The target is a DUF1223 domain-containing protein from Pedobacter.

Target sequence: MSIKTTLLLTSLCAISLAFTSELRQPVRNGFAVLELFTSEGCSSCPPADALVAKIETENKDRSVYVLAYHVDYWDRLGWKDTFSERIFSQRQGQYAKWLRLGSVYTPQIVVNGSKEFVGSEEKTLRDAIAASLSEAGNTKLGISLSGHMGESLIMDYQINQPTSGYNLLVAFITPNARNKIERGENKGRTLSHVQIVRSLENFSLNGEENGRVSFLPAKGIQQGSADIIALLQNGKTGKITAVAKLKY

Starting minibinder sequence: NNNFDFFLSMIKGLLYQLKPEGLTEEKIEEIEEEAEEFKEEVEDIEDKEEFKEELQEFSEEIKEKYQ

Predicted starting complex, target first:
């Protein structure tokens, strides 16, 4: 056997081993998605709103993502929440099903679609964030805006796993707002909000790892004034396995 | 700390979950009466996670009774 044949075989093995090693290494994608369910009509909610604002500021350079959902079930109790939508209450109810919770409430936080607790519990929240950031994961979600169809945005996605049984959620986010509350339990207060979900679209995935979705921007949002957060969520368990963010 | 505000939030959440099941005003009043009795049973609990667990158990009982 020639030295050239031996060198070629050893080079192919080295290339294969390097490729195999690269494919076998877990991708460290530790992240914390904090979904806060809140209301302007809820007197126990302002401390949780303030807590997630503080945490967002402290973690702006880390994979910590805040989504604040204003539920609608306080609206008939003296103050119509500025940002409430029934779909946000429905999302909270879906978490109650996935996590086998006895009730929904405000303030409530769900971390990565899998751990739930009272939204104002600072130590519990910080411990959950630390645990989530330390987790190893293999799933990546890439997103980009690739065009328009009329007023609809077109978004491309790339996911490094099979997607059957998963949902892609797309949220439009207003980074901050302040509102004076003139009635109800918080009458006379000016409430500050961060990472306000303005719309949430849900796309059932059918096994495609690369694909395209279209959706309208949230009503009243101007380009340059919002963020888009996309979540990859297991449709059976509610666990969030990937997150991505764009500026809009 | 305001466990009573959290209790009220939990009751509002419970009524929201039961509303599609056809709650009458009579049933709402019954649930509110049971909630007042339960509030007295748990008002001295200081640990928020323990308090939440008691409320979750109460909510399960009400759902079973009124679904």
């Amino acid at each position: 056997m020639s030295i050239k044949t031996t060198l070629l075989l050893t080079s192919l093995c080295a290339i294969s081993l390097a490729f195999t090693s690269e494919l076998r290494q877990p991708v460290r994608n530790g992240f914390a998605v904090l979904e806060l369910f809140t209301s302007e009509g809820c007197s126990s909610c302002p401390p949780a709103d303030a807590l997630v604002a503080k945490i967002e500021t402290e973690n702006k350079d880390r994979s910590v993502y805040v989504l604040a959902y204003h539920v609608d079930y306080w609206d008939r109790l003296g103050w119509k929440d500025t940002f409430s939508e029934r779909i946000f209450s429905q999302r909270q109810g879906q978490y109650a099903k996935w996590l086998r919770l006895g009730s929904v409430y405000t303030p409530q936080i769900v971390v990565n679609g899998s751990k739930e607790f009272v939204g104002s519990e600072e130590k519990t929240l910080r411990d959950a964030i630390a645990a989530s950031l330390s987790e190893a994961g293999n799933t990546k979600l890439g997103i980009s805006l690739s065009g328009h169809m009329g007023e609809s945005l077109i978004m491309d996605y790339q996911i490094n796993q099979p997607t059957s049984g998963y949902n892609l959620l797309v949220a439009f986010i207003t980074p901050n707002a302040r509102n004076k509350i003139e009635r109800g339990e918080n009458k006379g207060r000016t409430l500050s909000h961060v990472q306000i979900v303005r719309s949430l679209e849900n796309f059932s995935l059918n096994g495609e790892e690369n694909g395209r979705v279209s959706f309208l921007p949230a009503k009243g949002i101007q380009q340059g004034s919002a963020d888009i957060i996309a979540l990859l969520q297991n449709g059976k368990t509610g666990k969030i396995t990937a997150v991505a963010k764009l500026k809009y | 700390n305001n466990n009573f505000d959290f209790f009220l939030s939990m009751i509002k959440g419970l009524l929201y979950q039961l509303k599609p099941e056809g709650l009458t005003e009579e049933k709402i009043e019954e649930i509110e009466e049971e909630a007042e009795e339960f509030k007295e049973e748990v008002e001295d609990i200081e640990d928020k996670e323990e308090f939440k667990e008691e409320l979750q158990e109460f909510s399960e009982e009400i759902k079973e009774k009124y679904q």

All structures and mutation effects described here come from computer predictions, not measurements.

## Step 1: Lys48 and Lys63

With glutamate in place of Lys48 and histidine in place of Lys63, both on binder helix 3, the variant comes out behind in the prediction. In the parent (the best design so far), Lys48 forms a salt bridge with target Glu121, and Lys63 hydrogen-bonds to the backbone of target Gly102. The variant cannot be placed reliably. Glutamate might repel Glu121, but either mutation could be responsible.

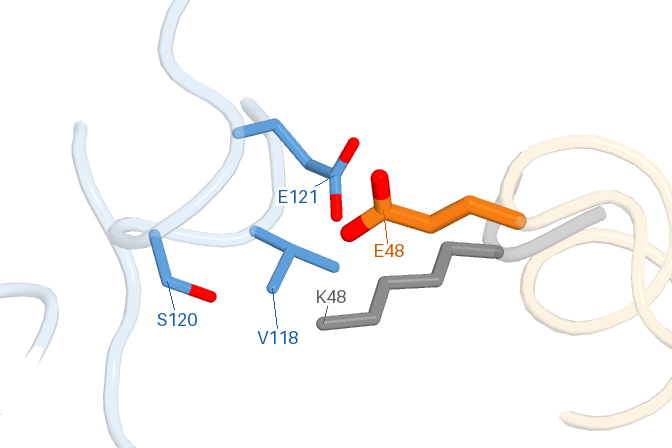
Glutamate (orange) in place of Lys48 (gray), laid onto the parent's pose, with target Val118, Ser120 and Glu121 (blue). In every panel, a dashed line is a polar contact in that particular model; some don't hold up in repeat predictions, and the text doesn't count them.

## Step 2: Gly13 and Lys52

Phenylalanine in place of both Gly13, on helix 1, and Lys52, on helix 3, is predicted to weaken binding. Gly13 grazes target Tyr73, Ser103 and Val104, while Lys52 lies against target Tyr105 and pairs with Glu116. No dependable complex emerges. One ring may be too bulky, and the other cannot make a salt bridge. The parent stays.

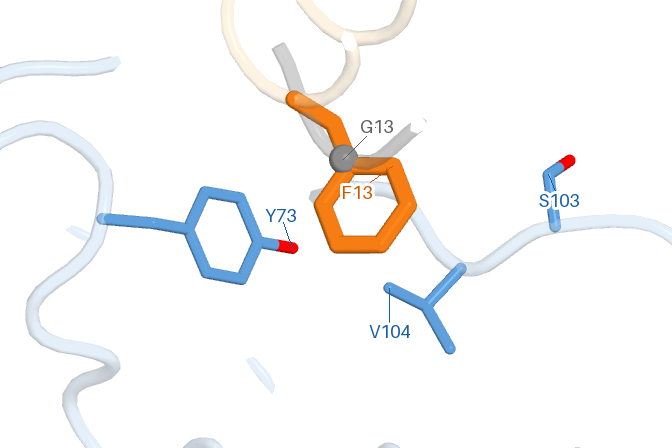
Phenylalanine in place of Gly13, with target Tyr73, Ser103 and Val104.

## Step 3: Lys12

Leucine in place of Lys12, on helix 1, raises predicted affinity sharply. Lysine rests on target Trp74 and Leu77; leucine keeps both and adds Tyr73. Binder Leu8 also settles onto Trp74, although binder Ser9 loses one hydrogen bond to target Thr106. This greasy patch probably prefers a hydrocarbon side chain to a charged one, which is costly to remove from water. Leu12 is carried forward.

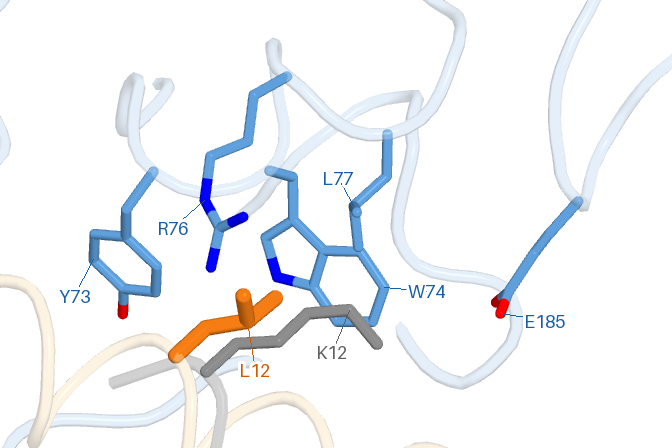
Leucine in place of Lys12, with target Tyr73, Trp74 and Leu77.

## Step 4: Gly13 and Gln56

A variant with tryptophan in place of Gly13 and threonine in place of Gln56, on helix 3, scores far below the parent. Tryptophan packs against target Tyr73, Ser89, Gly93 and Val104. Threonine, however, gives up glutamine's hold on the target's Leu101–Ser103 loop, and the backbones of binder Met10 and Leu14 lose their hydrogen bonds to Ser103. The ring may prop the helix away, or threonine may be too short. Neither is kept.

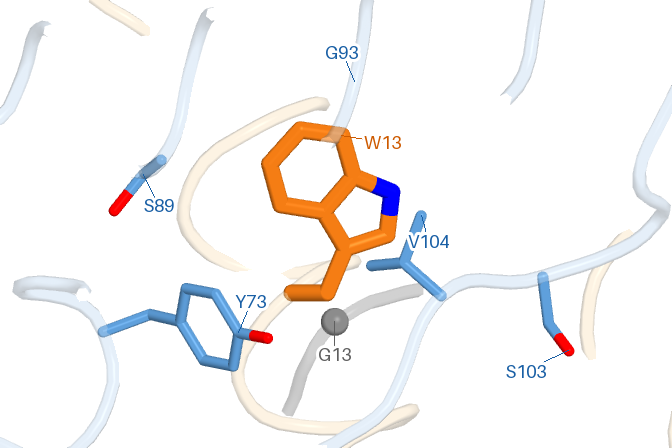
Tryptophan in place of Gly13, with target Tyr73, Ser89, Gly93 and Val104.

## Step 5: Leu15 and Lys52

Predicted affinity falls steeply with methionine in place of Leu15, on helix 1, and arginine in place of Lys52. Leu15 only brushes target Arg76, and methionine finds no lasting partner. Arginine keeps the positive charge yet loses target Tyr105 and Glu116, merely skimming Val118. The two backbone bonds to target Ser103 vanish again. Side-chain shape may matter as well as charge at 52, though the mutations are not separated.

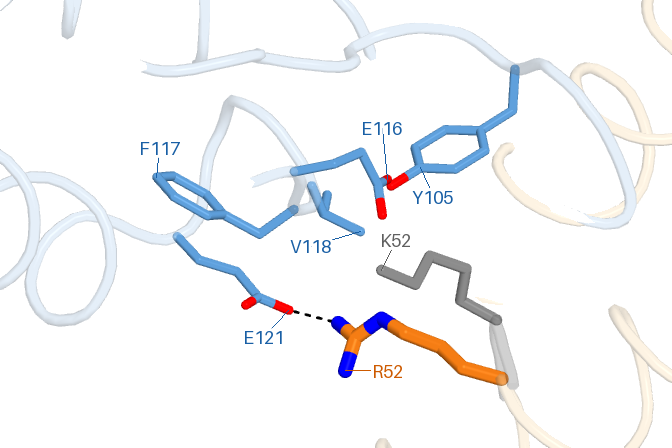
Arginine in place of Lys52, with target Tyr105, Glu116 and Val118.

## Step 6: Lys48 and Gln56

Arginine in place of Lys48, together with tryptophan in place of Gln56, is predicted to bind much worse. In this parent Lys48 makes only glancing contact around target Glu121, whereas Gln56 hydrogen-bonds to the backbone of target Gly102 and Ser103. The variant has no trustworthy pose. A rigid, bulky ring could fit that loop poorly, but this is conjecture.

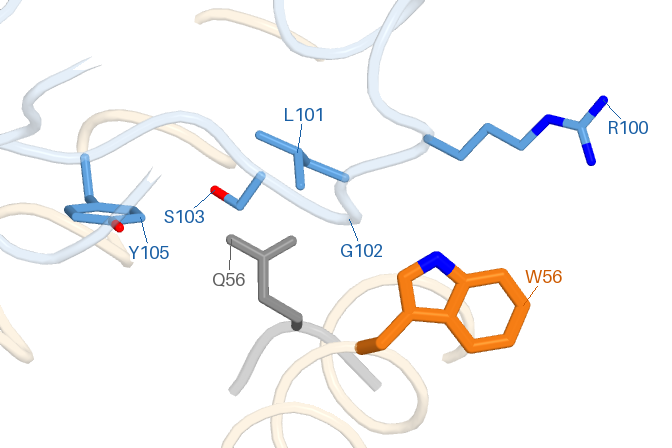
Tryptophan in place of Gln56, with target Leu101, Gly102, Ser103 and Tyr105.

## Step 7: Asp5 and Leu14

Two helix 1 mutations, glutamine in place of Asp5 and isoleucine in place of Leu14, leave the design far behind in the prediction. Asp5 hydrogen-bonds to target Ser43, and Leu14's backbone to target Ser103. The variant's placement is too uncertain to read contacts from. Glutamine changes both reach and charge, while isoleucine branches close to the backbone and suits helices less well. The parent is unchanged.

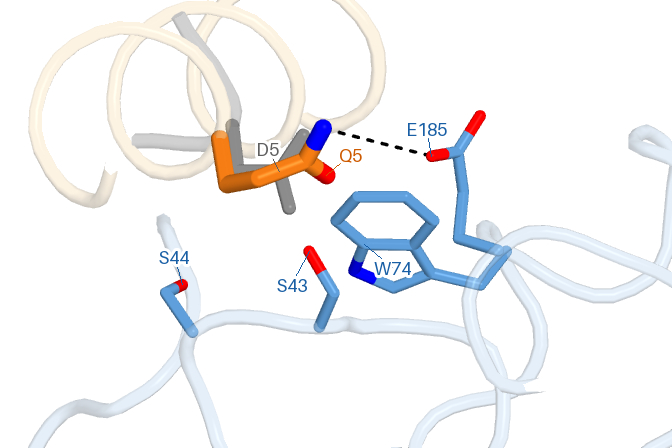
Glutamine in place of Asp5, with target Ser43, Ser44, Trp74 and Glu185.

## Step 8: Tyr16 and Gln56

With phenylalanine in place of Tyr16, on helix 1, and methionine in place of Gln56, the design is predicted to bind better. Phenylalanine keeps tyrosine's contacts with target Tyr73, Arg86 and Ser89 and adds Gln90. Methionine gives up glutamine's hydrogen bonds but still covers the target's Leu101–Ser103 loop and reaches Tyr105, to which binder Lys52 now hydrogen-bonds. Better nonpolar packing at either site could explain the gain. Both mutations join the parent.

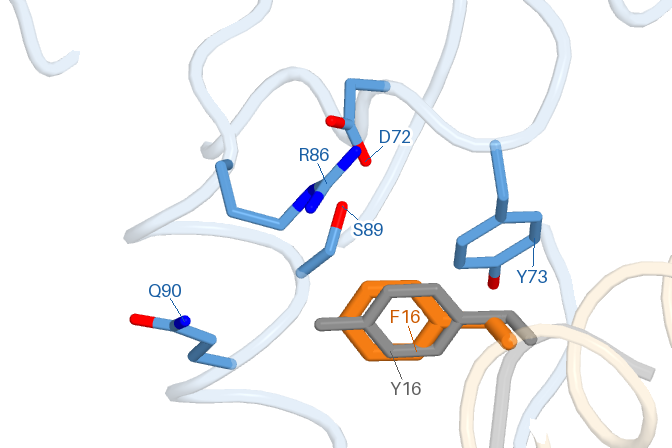
Phenylalanine in place of Tyr16, with target Tyr73, Arg86, Ser89 and Gln90.

## Step 9: Gly13

Alanine in place of Gly13 scores far below the parent. The added methyl group packs on target Tyr73 and Val104, but binder Met10 and Leu14 lose their backbone bonds to target Ser103, and binder Lys52 its bond to Tyr105. Helix 1 apparently needs to lie so close here that even a methyl is too much, which also fits the results with phenylalanine and tryptophan. Glycine stays.

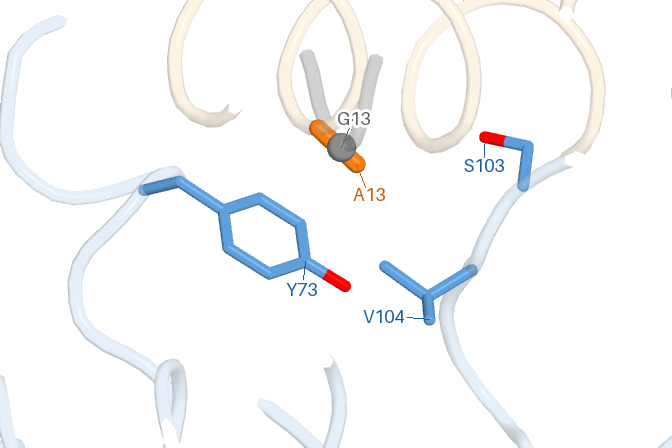
Alanine in place of Gly13, with target Tyr73, Ser103 and Val104.

## Step 10: Ser9

Leucine in place of Ser9, on helix 1, is predicted to weaken binding greatly. Serine nestles among target Trp74, Tyr105 and Thr106 and hydrogen-bonds to the Thr106 backbone. With leucine, no convincing complex forms. Despite the aromatic neighbors, this site seems to need a small side chain that can satisfy a polar backbone group.

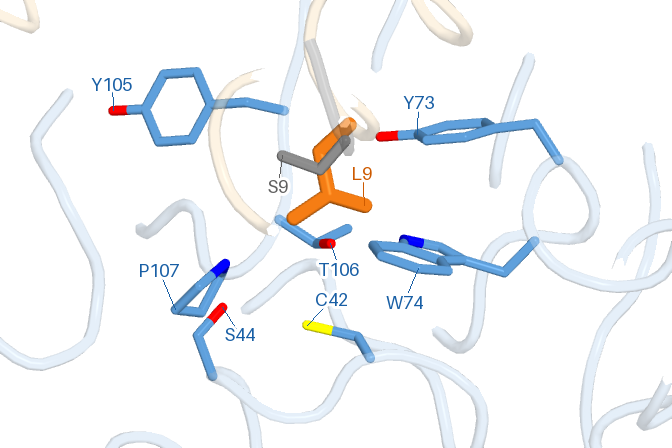
Leucine in place of Ser9, laid onto the parent's pose, with target Trp74, Tyr105 and Thr106.

## Step 11: Asp5 and Lys52

The design falls far behind in the prediction with histidine in place of Asp5 and arginine in place of Lys52. Asp5 now hydrogen-bonds to the side chains and backbones of target Ser43 and Ser44 and touches Trp74. Histidine bonds to Ser43 and Glu185 but lets go of Ser44 and Trp74. Arginine again loses the salt bridge to target Glu116, along with the bond to Tyr105. Both losses plausibly contribute, and neither mutation is retained.

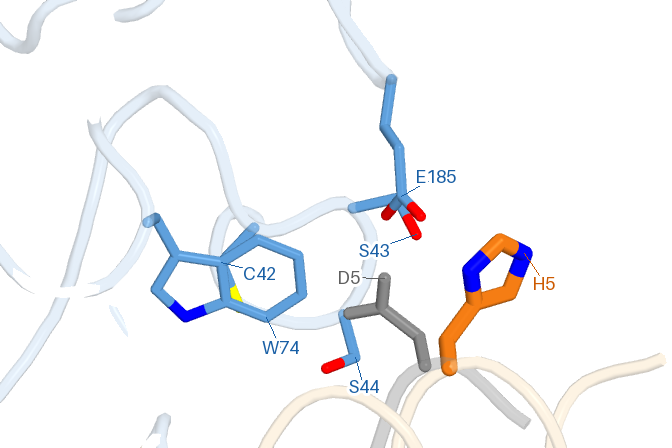
Histidine in place of Asp5, with target Ser43, Ser44, Trp74 and Glu185.

## Step 12: Asp5 and Met56

Predicted affinity falls with glutamine in place of both Asp5 and Met56. Like histidine, Gln5 bonds to target Ser43 and Glu185 while abandoning Ser44 and Trp74. Gln56 only skims the loop that methionine packs against. Aspartate's short carboxylate may suit the two serines well enough to outweigh its nearness to negatively charged Glu185, although this step cannot divide the blame. The parent stands.

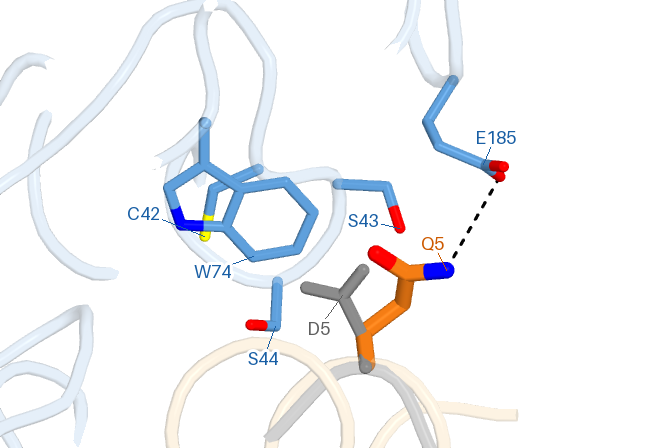
Glutamine in place of Asp5, with target Ser43, Ser44, Trp74 and Glu185.

## Step 13: Ser9 and Gln17

Proline in place of Ser9 and asparagine in place of Gln17, both on helix 1, give a variant predicted to bind far worse. In the parent these residues hydrogen-bond to target Thr106 and Ser103, respectively. The variant's position is unresolved. Proline lacks serine's hydroxyl and tends to disrupt helices, while asparagine may fall short of Ser103.

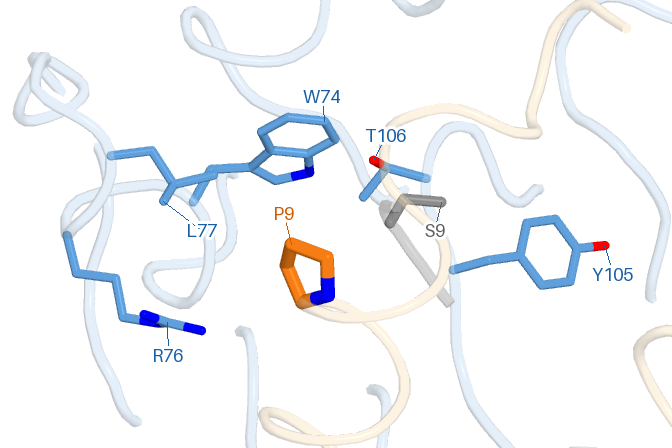
Proline in place of Ser9, laid onto the parent's pose, with target Trp74, Tyr105 and Thr106.

## Step 14: Pro20 and Glu60

Glutamate in place of Pro20, on helix 1, and histidine in place of Glu60, on helix 3, come out ahead in the prediction. Proline has no stable target contact, whereas Glu20 forms a salt bridge with target Arg86 and a hydrogen bond with Gln90. Glu60 simply rests on target Gly102; histidine also bonds to its backbone and packs on Leu101. Each supplies a complementary polar partner, so either could account for the gain. Both are carried forward.

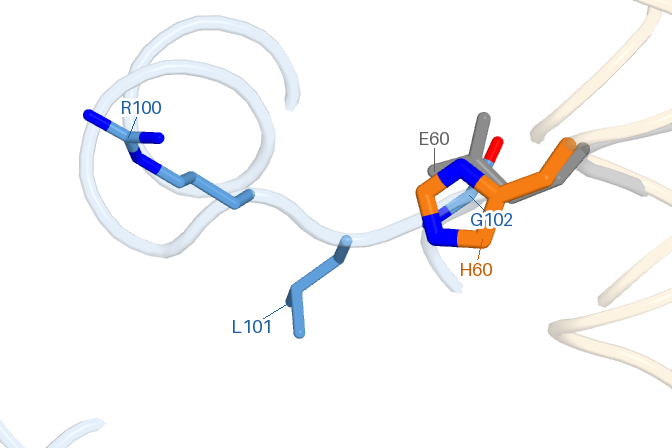
Histidine in place of Glu60, with target Arg100, Leu101 and Gly102.

## Step 15: Lys48 and Ser59

Arginine in place of Lys48 and glycine in place of Ser59, on helix 3, leave predicted affinity about unchanged. Arginine trades the salt bridge with target Glu121 for packing on Val118, and glycine loosens serine's contact with target Gly102. Elsewhere, binder Glu21 pairs with target Lys97. Gains and losses may cancel, or these contacts may count for little. The parent is retained.

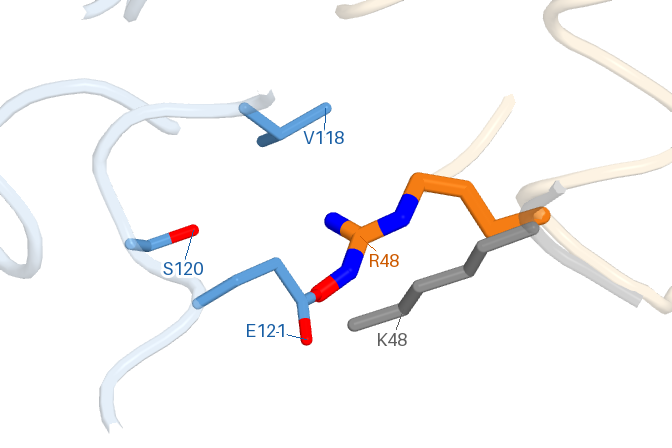
Arginine in place of Lys48, with target Val118, Ser120 and Glu121.

## Step 16: Met56

Glutamine in place of Met56 scores about level with the parent. Methionine's packing on target Leu101, Gly102, Ser103 and Tyr105 gives way to hydrogen bonds with the Gly102 and Ser103 backbone, apparently an even exchange. This hints that Phe16 drove the gain in step 8 and Gln5 the loss in step 12, though those parents differed. Methionine stays.

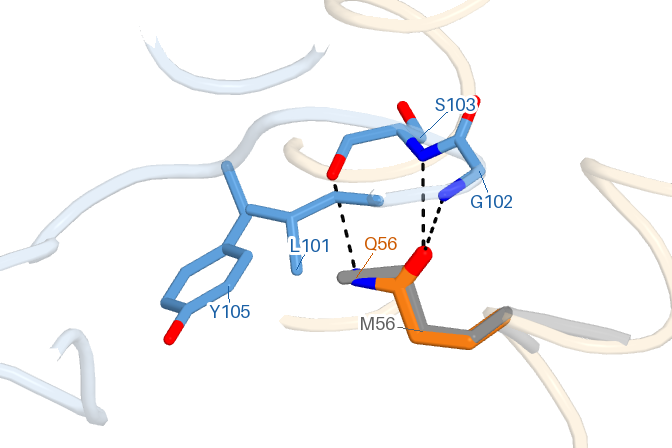
Glutamine in place of Met56, with target Leu101, Gly102, Ser103 and Tyr105.

## Step 17: Met10

Lysine in place of Met10, on helix 1, is predicted to bind much worse. Like methionine, it packs on target Ser103 and Tyr105 and has a hydrogen bond to Ser103, so the local contacts explain little. Farther along, binder Asp5 loses its bonds to target Ser44. Burying a charge may be costly and may shift the helix. Methionine is kept.

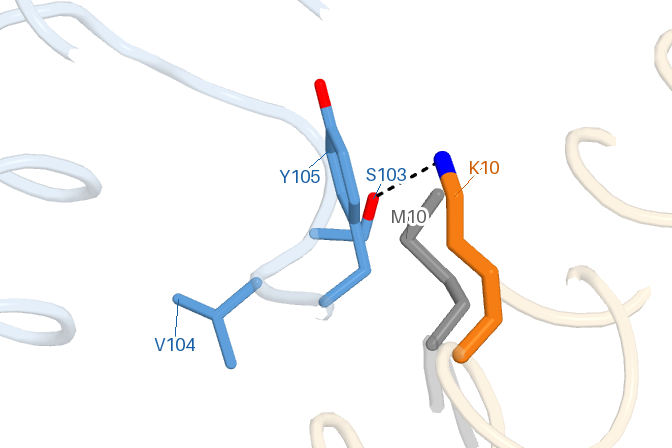
Lysine in place of Met10, with target Ser103, Val104 and Tyr105.

## What the predictions favor

The best design is the one from step 14, carrying Leu12, Phe16, Glu20, Met56 and His60. It scores far above the starting design, and its interface is predicted with confidence.

Final sequence: NNNFDFFLSMILGLLFQLKEEGLTEEKIEEIEEEAEEFKEEVEDIEDKEEFKEELMEFSHEIKEKYQ

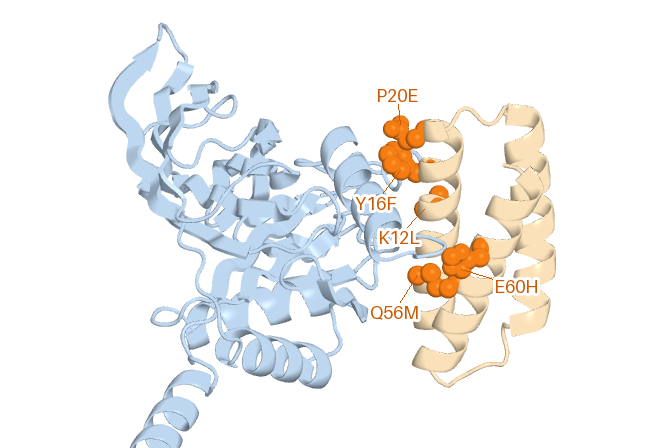
The final complex, with the target in pale blue, the binder in pale orange and side chains that differ from the start as orange spheres.

The predictions favor a close-fitting helix 1. The clearest gain comes from leucine at binder position 12, against target Tyr73, Trp74 and Leu77. Around it, they favor glycine at 13, a small hydrogen-bonding serine at 9 and uncharged methionine at 10, with the binder backbone near enough to bond to target Ser103. Evidence from paired mutations supports aspartate at 5 for target Ser43 and Ser44, phenylalanine at 16 beside target Tyr73, and glutamate at 20 facing target Arg86.

On helix 3, they favor lysine at 52 for target Tyr105 and Glu116, and histidine at 60 for the target's Gly102 loop, again from paired mutations. Position 56 accepts flexible methionine or glutamine, and 48 appears to tolerate lysine or arginine.

The main things to avoid are any side chain at 13, bulk at 9, and lysine at 10 or 12. Added packing is a poor bargain in these predictions when it costs the hydrogen bonds that seat helix 1.